Interviewer: How does a nanobody grip a patch of strands and loops rich in asparagine, threonine and lysine, when water competes for every polar group? The target is a CarboxypepD_reg-like domain-containing protein from Chryseobacterium.

Its sequence is: MKLYFLNATFIFFLISCVATPDYYEGYIFTKEKKPLPNIKVCEINKNNCTITDNKGFFKMKKTKSSINDLAISYKNKPLDTIKTVWSNHGERISYSFVEGKKDTIFIDL

The starting nanobody is: QVQLVETGGGLVQPGGSLKLSCAASGSDFSSYIMGWYRQAPGKQRELVATMSNDGNIYSEDSVKGRFTISRDNAKNTVYLQMNSLKPEDTAVYYCNAEGPYPGGPDYWGQGTQVTVSS

Predicted complex (target, then binder):
């Protein structure tokens, strides 16, 4: 009487399914490492802005079409631009200031 | 014609409370950064609190824990709840709306007087 063992081969497809970020987040500080509160942070070419809190932290839902760079300003005076999307020959994309990346920019005033 | 109209100012005793309202008309401000500023006699206008459309808040240290900014986008209205009022809070309070893009328009109300005096 032969006993048959059914070997289930589990093919694990490691699909690197990096979910598209839902929001931007990070910190804005001076070069002297002081938090900058009430800094306006805007998604470039969109009607989408937020402000930094008392700790220099911002969090802003992104628009659904793409991940864009962020313009920062104070009382409508431009301070800098935060680059959020990095590519190498168009093949590899990494992100800064997106969901889970709580990056910090240090700016000269 | 875009208008911001502040209401709710008045005379109050030290330790009292007031709630300011700012009704916006002539445009939809639901995406705008809303703010409250104040100007005491002989002083420059100073920031009190700001709030983004998605709820991020900044408050000046002198009012933090005592003043709370909030908004109702369906009513195109922003509020300032002021508790534990002190004589140094006496000022004209102004509503501000800042556009939702770099260099966007900046709108101001006419102001409402708050006086804290025994």
């Amino acid at each position: 009487m032969k006993l048959y063992f059914l070997n289930a081969t589990f093919i694990f497809f490691l699909i690197s399914c990096v979910a598209t970020p839902d929001y931007y987040e990070g910190y804005i500080f001076t070069k002297e490492k002081k938090p900058l509160p009430n800094i306006k942070v805007c998604e470039i070419n969109k009607n989408n802005c937020t402000i930094t809190d008392n700790k220099g932290f911002f969090k802003m839902k992104k628009t659904k079409s793409s991940i864009n760079d962020l313009a920062i300003s104070y009382k409508n005076k431009p301070l800098d631009t935060i680059k959020t999307v990095w590519s190498n020959h168009g093949e590899r994309i990494s992100y800064s200031f997106v969901e889970g990346k709580k990056d910090t920019i240090f700016i000269d005033l | 014609q875009v208008q911001l109209v502040e209401t709710g100012g008045g005379l109050v005793q030290p330790g009292g409370s007031l709630k300011l309202s700012c009704a916006a008309s002539g445009s939809d401000f639901s995406s705008y950064i809303m703010g409250w500023y104040r100007q005491a006699p002989g002083k420059q206008r100073e920031l009190v609190a700001t709030m983004s459309n998605d709820g991020n808040i900044y408050s000046e240290d002198s009012v933090k824990g005592r003043f709370t900014i909030s908004r109702d986008n369906a009513k195109n209205t922003v509020y300032l709840q002021m508790n534990s009022l002190k004589p140094e809070d006496t000022a004209v309070y102004y509503c501000n709306a800042e556009g939702p893009y770099p260099g966007g328009p900046d709108y101001w109300g006419q102001g409402t007087q708050v006086t804290v005096s025994s």

Designer: It has to compensate for the water it displaces. Every structure and effect here comes from a prediction, and none is confirmed by experiment. Each design is compared with the reference, the best so far, and residues are numbered sequentially along each chain, without an antibody scheme.

Interviewer: What does Asp54→Arg do in the binder's CDR2?

Designer: Predicted affinity decreases sharply. Asp54 hydrogen-bonds to target Thr50, whereas with arginine the model cannot place the nanobody reliably. A long, positive side chain may be unwelcome near target Lys59 and Lys61.

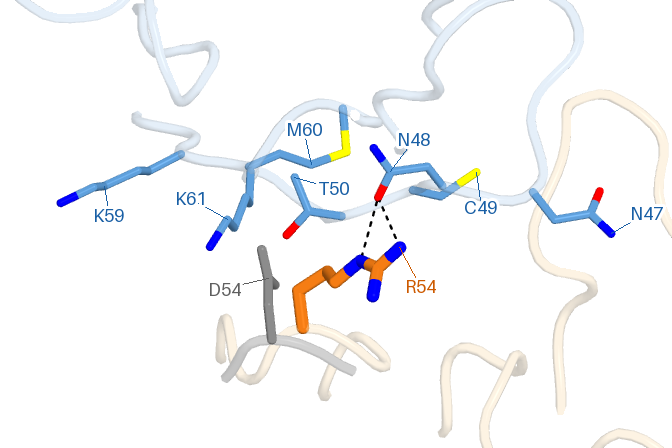
Asp54→Arg near target Thr50, Lys59 and Lys61, with the old side chain gray, the new one orange and target residues blue. In every panel, a dashed line is a polar contact in that particular model; the text goes by what most predictions agree on, which may be fewer bonds.

Interviewer: And Tyr101→Phe, in CDR3?

Designer: It is predicted to be harmless, with no gain, so tyrosine stays. Either residue hydrogen-bonds to target Lys40 through its backbone, which suggests the hydroxyl is dispensable.

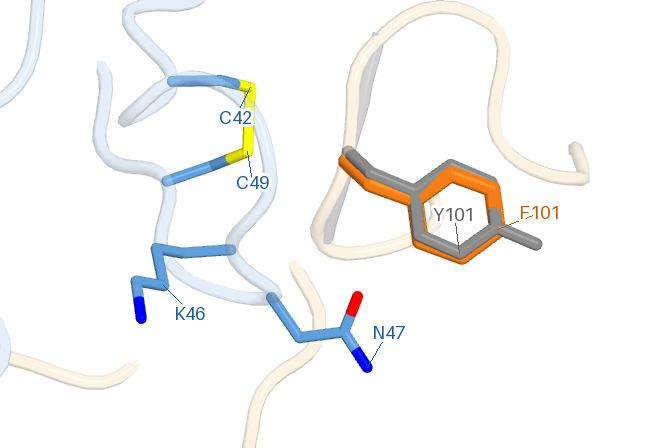
Tyr101→Phe beside target Cys42, Lys46 and Asn47.

Interviewer: What about its neighbour, with Pro100→Gln?

Designer: Predicted affinity hardly moves, and the reference stands. Glutamine still rests against target Asn47 but loses proline's backbone hydrogen bond with Asn48. Binder Glu98 loses its salt bridge to target Lys40, and binder Gly104 its bond to target Asn76. New packing of binder Ile33 against target Cys49 and Thr50 may compensate.

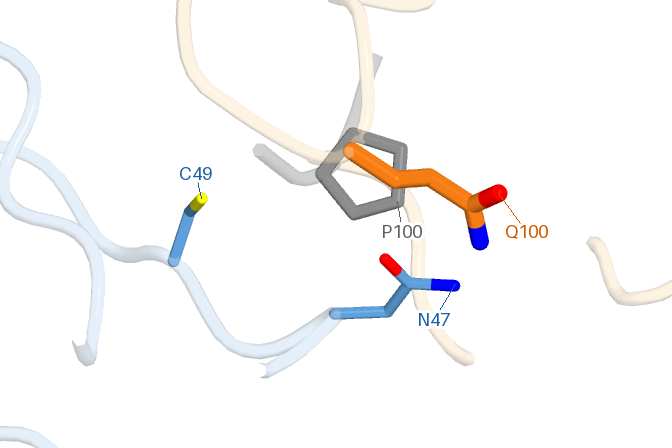
Pro100→Gln beside target Asn47 and Cys49.

Interviewer: How does Ser52→Leu fare in CDR2?

Designer: That design is far less likely to bind, by the model. Serine sits against target Thr50 and hydrogen-bonds to it, while leucine yields no dependable arrangement. The missing hydroxyl, the added bulk or both could be responsible.

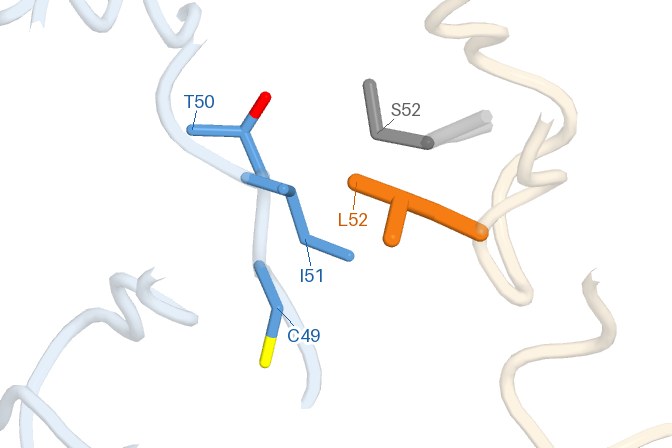
Ser52→Leu with target Cys49, Thr50 and Ile51.

Interviewer: What happens with Pro100→Met?

Designer: It is expected to hurt. Like glutamine, methionine keeps contact with target Asn47, and binder Ile33 gains packing while the Asn48 bond and Lys40 salt bridge disappear. Here, though, binder Tyr101 also loses its backbone bond to target Lys40. Stripping that lysine of another partner may explain the difference.

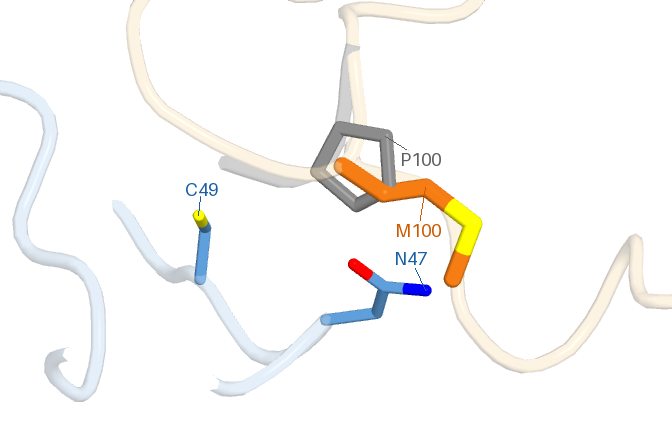
Pro100→Met beside target Asn47 and Cys49.

Interviewer: And Glu98→Asp, also in CDR3?

Designer: Predicted affinity increases, and this design becomes the reference. Both acids lie against target Lys40 and form a salt bridge with it, so the contacts alone don't explain the gain. Aspartate is one methylene shorter and may give up less freedom in holding the lysine.

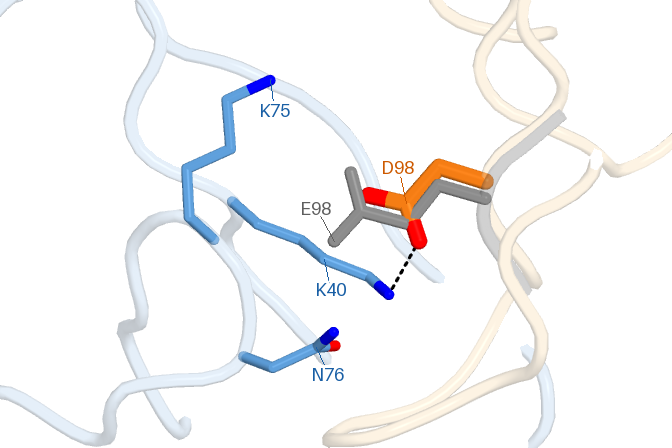
Glu98→Asp with target Lys40, Lys75 and Asn76.

Interviewer: With Asp98 in place, what does Tyr101→Phe do?

Designer: Again, predicted binding is essentially unchanged. Phenylalanine preserves the backbone bond to target Lys40 and adds contact with target Asn47, apparently to little effect. Tyrosine is retained.

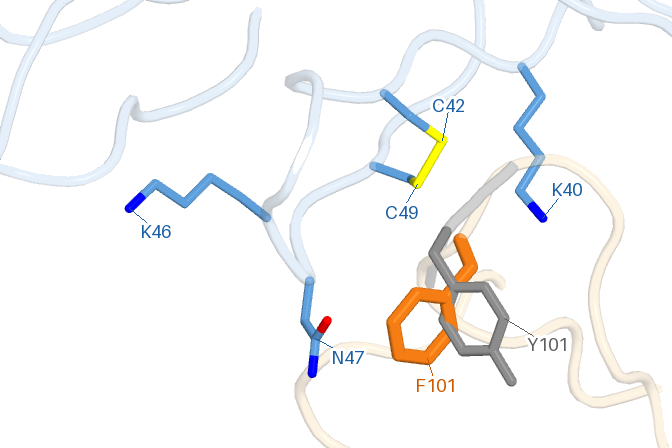
Tyr101→Phe with target Lys40, Cys42 and Asn47.

Interviewer: What about Asp54→Leu?

Designer: It is predicted to impair binding severely. Leucine cannot make aspartate's hydrogen bond to target Thr50 and only grazes target Asn48, Met60 and Lys61. Binder Ser52 loses its own bond to Thr50 too. Together with the arginine result, this suggests a preference for a small, acidic side chain.

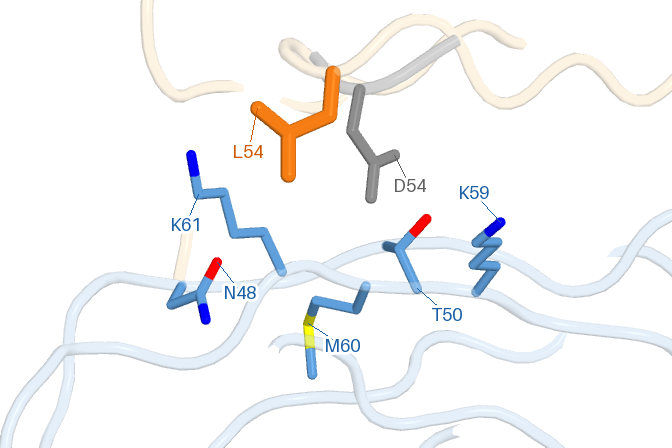
Asp54→Leu among target Asn48, Thr50, Met60 and Lys61.

Interviewer: How does Ile33→Thr fare in CDR1?

Designer: Predicted affinity decreases steeply. Isoleucine lies against target Lys40 and Ile51, and with threonine the model finds no convincing complex. A smaller, more polar residue probably covers that nonpolar surface poorly, including the lysine's hydrocarbon stem.

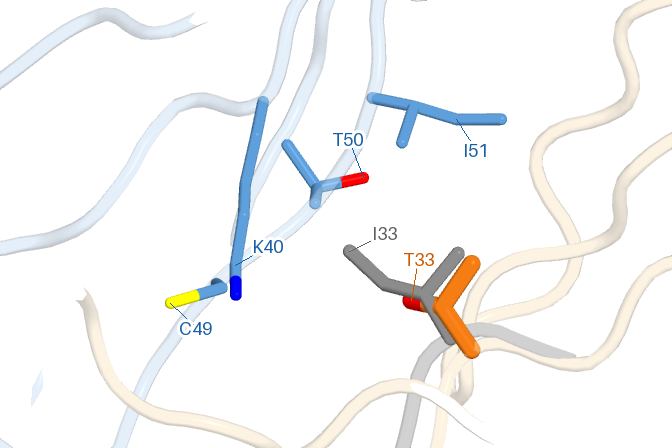
Ile33→Thr facing target Lys40 and Ile51.

Interviewer: And Gly103→Val in CDR3?

Designer: This is expected to help, and it joins Asp98 in the reference. Glycine scarcely reaches target Asn76, whereas valine settles against it. The side chain plausibly fills spare space and may also restrain the loop.

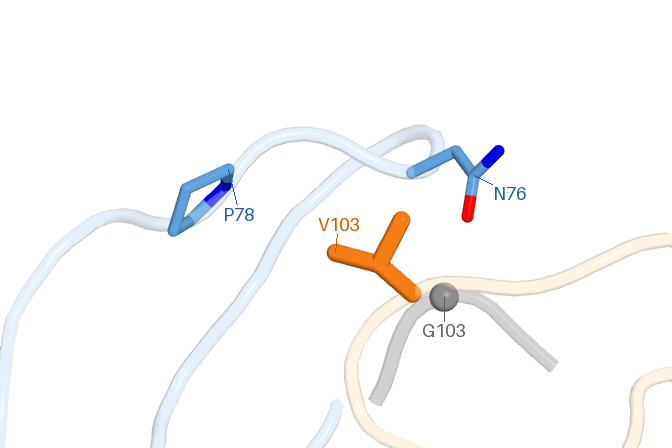
Gly103→Val beside target Asn76 and Pro78.

Interviewer: What does Tyr58→Trp do in CDR2?

Designer: It is predicted to be harmful. Both rings contact target Pro37, Asn38 and Asn54, so no lost partner accounts for it. Perhaps the larger indole fits that surface less comfortably.

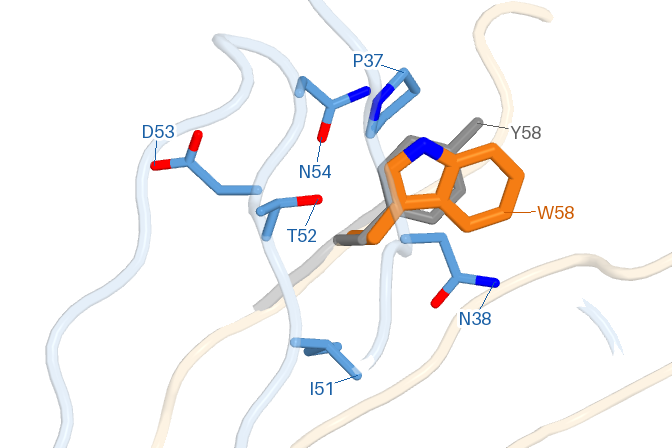
Tyr58→Trp with target Pro37, Asn38 and Asn54.

Interviewer: And Asn56→Ile, in the same loop?

Designer: It is predicted to improve binding and is carried forward. Asparagine hydrogen-bonds to target Thr50 and the backbones of Ile51 and Lys59. Isoleucine instead nestles against target Ile51, Thr52, Asp53, Phe57 and Lys59. Burying nonpolar surface may be worth more than hydrogen bonds that water could also supply.

The surroundings shift as well, which may contribute. Binder Asp54 trades its bond to target Thr50 for one to the Lys61 backbone, and now leans on Lys59 and Met60. Binder framework residue Leu47 loses contact with target Asn38.

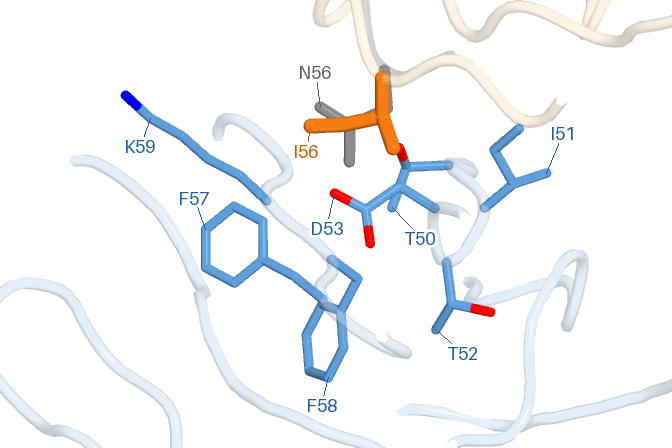
Asn56→Ile among target Ile51, Thr52, Asp53, Phe57 and Lys59.

Interviewer: What happens with Tyr101→Leu?

Designer: Predicted affinity holds about level, and the reference keeps tyrosine. In this reference the ring touches target Asn47. Leucine gives that up but retains the backbone bond to target Lys40, so the main chain seems to matter more than aromaticity.

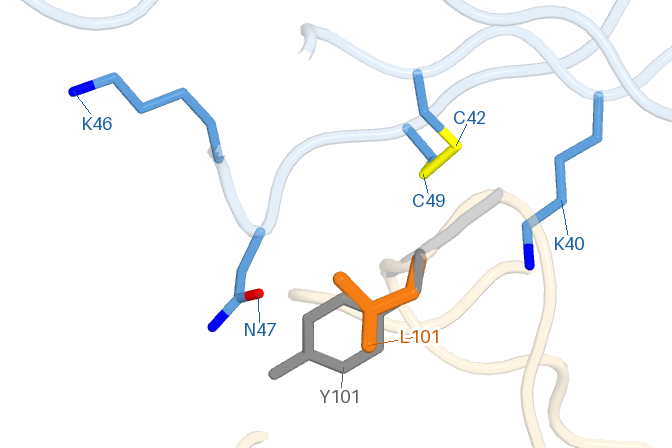
Tyr101→Leu with target Lys40, Cys42 and Asn47.

Interviewer: How about Ile56→Glu?

Designer: The model makes this design much less likely to bind. Isoleucine's broad packing shrinks to a glancing contact with target Lys59, and binder Asp54 no longer rests on target Lys59 and Met60. A nearby lysine doesn't guarantee a salt bridge, and a carboxylate is probably too costly to bury here.

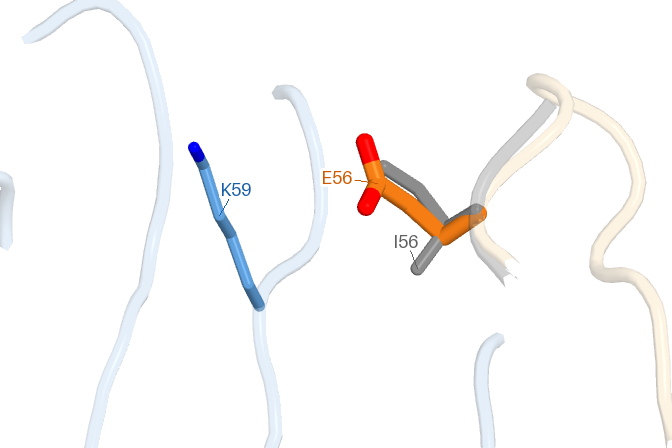
Ile56→Glu near target Lys59, with the old binder laid onto the new pose.

Interviewer: And Asp98→Leu?

Designer: It is expected to hurt greatly. Aspartate pairs with target Lys40, while leucine leaves the nanobody's placement uncertain. The two are similar in shape, and glutamate also supports the salt bridge, so the lost charge is the likely cause.

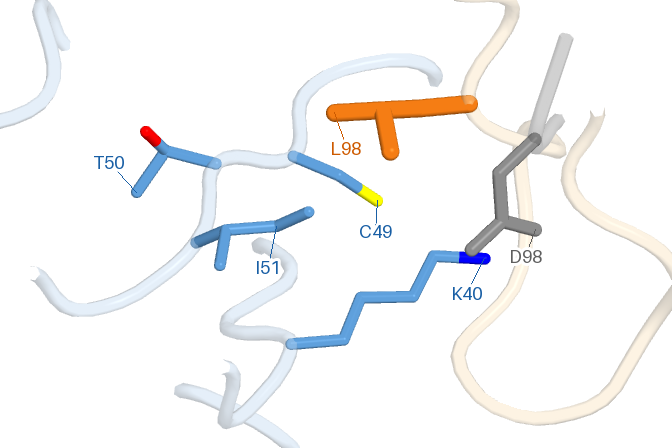
Asp98→Leu with target Lys40, Cys49 and Ile51.

Interviewer: What does Thr50→Asn do in the binder's CDR2?

Designer: It is predicted to be neutral, so threonine stays. Either side chain hydrogen-bonds to target Asn38. Binder Ile56 loses contact with target Thr52, at no evident cost.

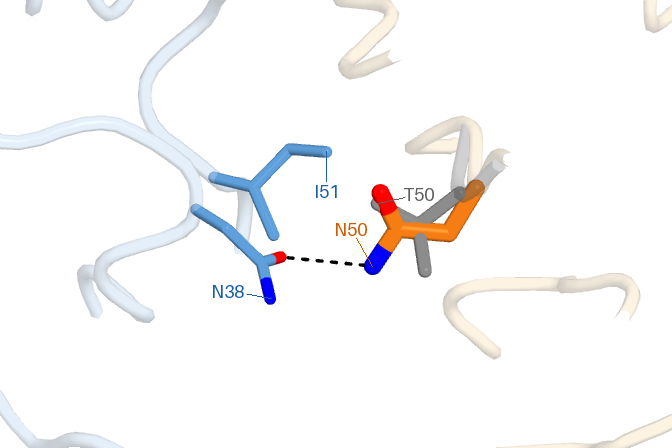
Binder Thr50→Asn beside target Asn38 and Ile51.

Interviewer: Which design comes out best overall?

Designer: The one carrying Asn56→Ile + Glu98→Asp + Gly103→Val. By the model, it is far more likely to bind than the starting nanobody, and its interface is predicted with confidence.

Its sequence is: QVQLVETGGGLVQPGGSLKLSCAASGSDFSSYIMGWYRQAPGKQRELVATMSNDGIIYSEDSVKGRFTISRDNAKNTVYLQMNSLKPEDTAVYYCNADGPYPVGPDYWGQGTQVTVSS

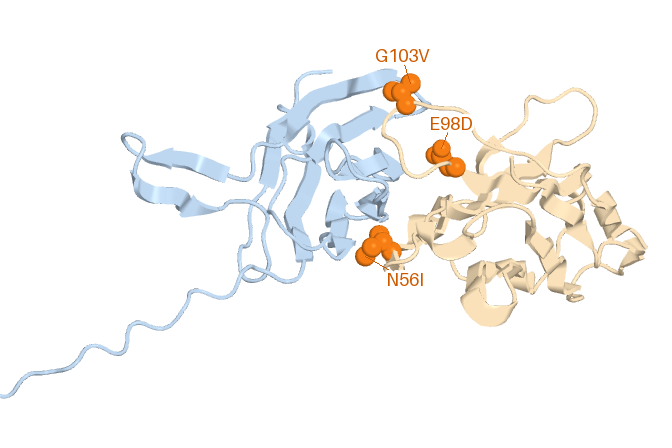
The final complex, with the target pale blue, the binder pale orange and the side chains of Ile56, Asp98 and Val103 as orange spheres.

Interviewer: So what does this target want from a binder?

Designer: The predictions favor surrounding target Lys40. The binder does that with an acid at 98, preferably aspartate, nonpolar cover from Ile33, and backbone hydrogen bonds from Gly99 and Tyr101. Further along CDR3, valine at 103 is favored over glycine against target Asn76.

In CDR2, they favor small polar residues beside a hydrophobic contact. Binder Ser52 bonds to target Thr50, Asp54 reaches the target's Lys61 backbone, and Ile56 covers the strand surface around target Ile51 and Phe57. Tyrosine suits binder position 58 better than tryptophan.

There is latitude at binder position 101, which accepts phenylalanine or leucine, and at 50, where asparagine keeps the hydrogen bond. Position 100 tolerates glutamine, but methionine is disfavored. Above all, the predictions advise against leucine at 52, 54 or 98, arginine at 54, threonine at 33 and glutamate at 56. Added hydrophobic bulk is expected to help where it finds a surface to cover, as at 56 and 103, while the salt bridge and the polar contacts of Ser52 and Asp54 are best preserved.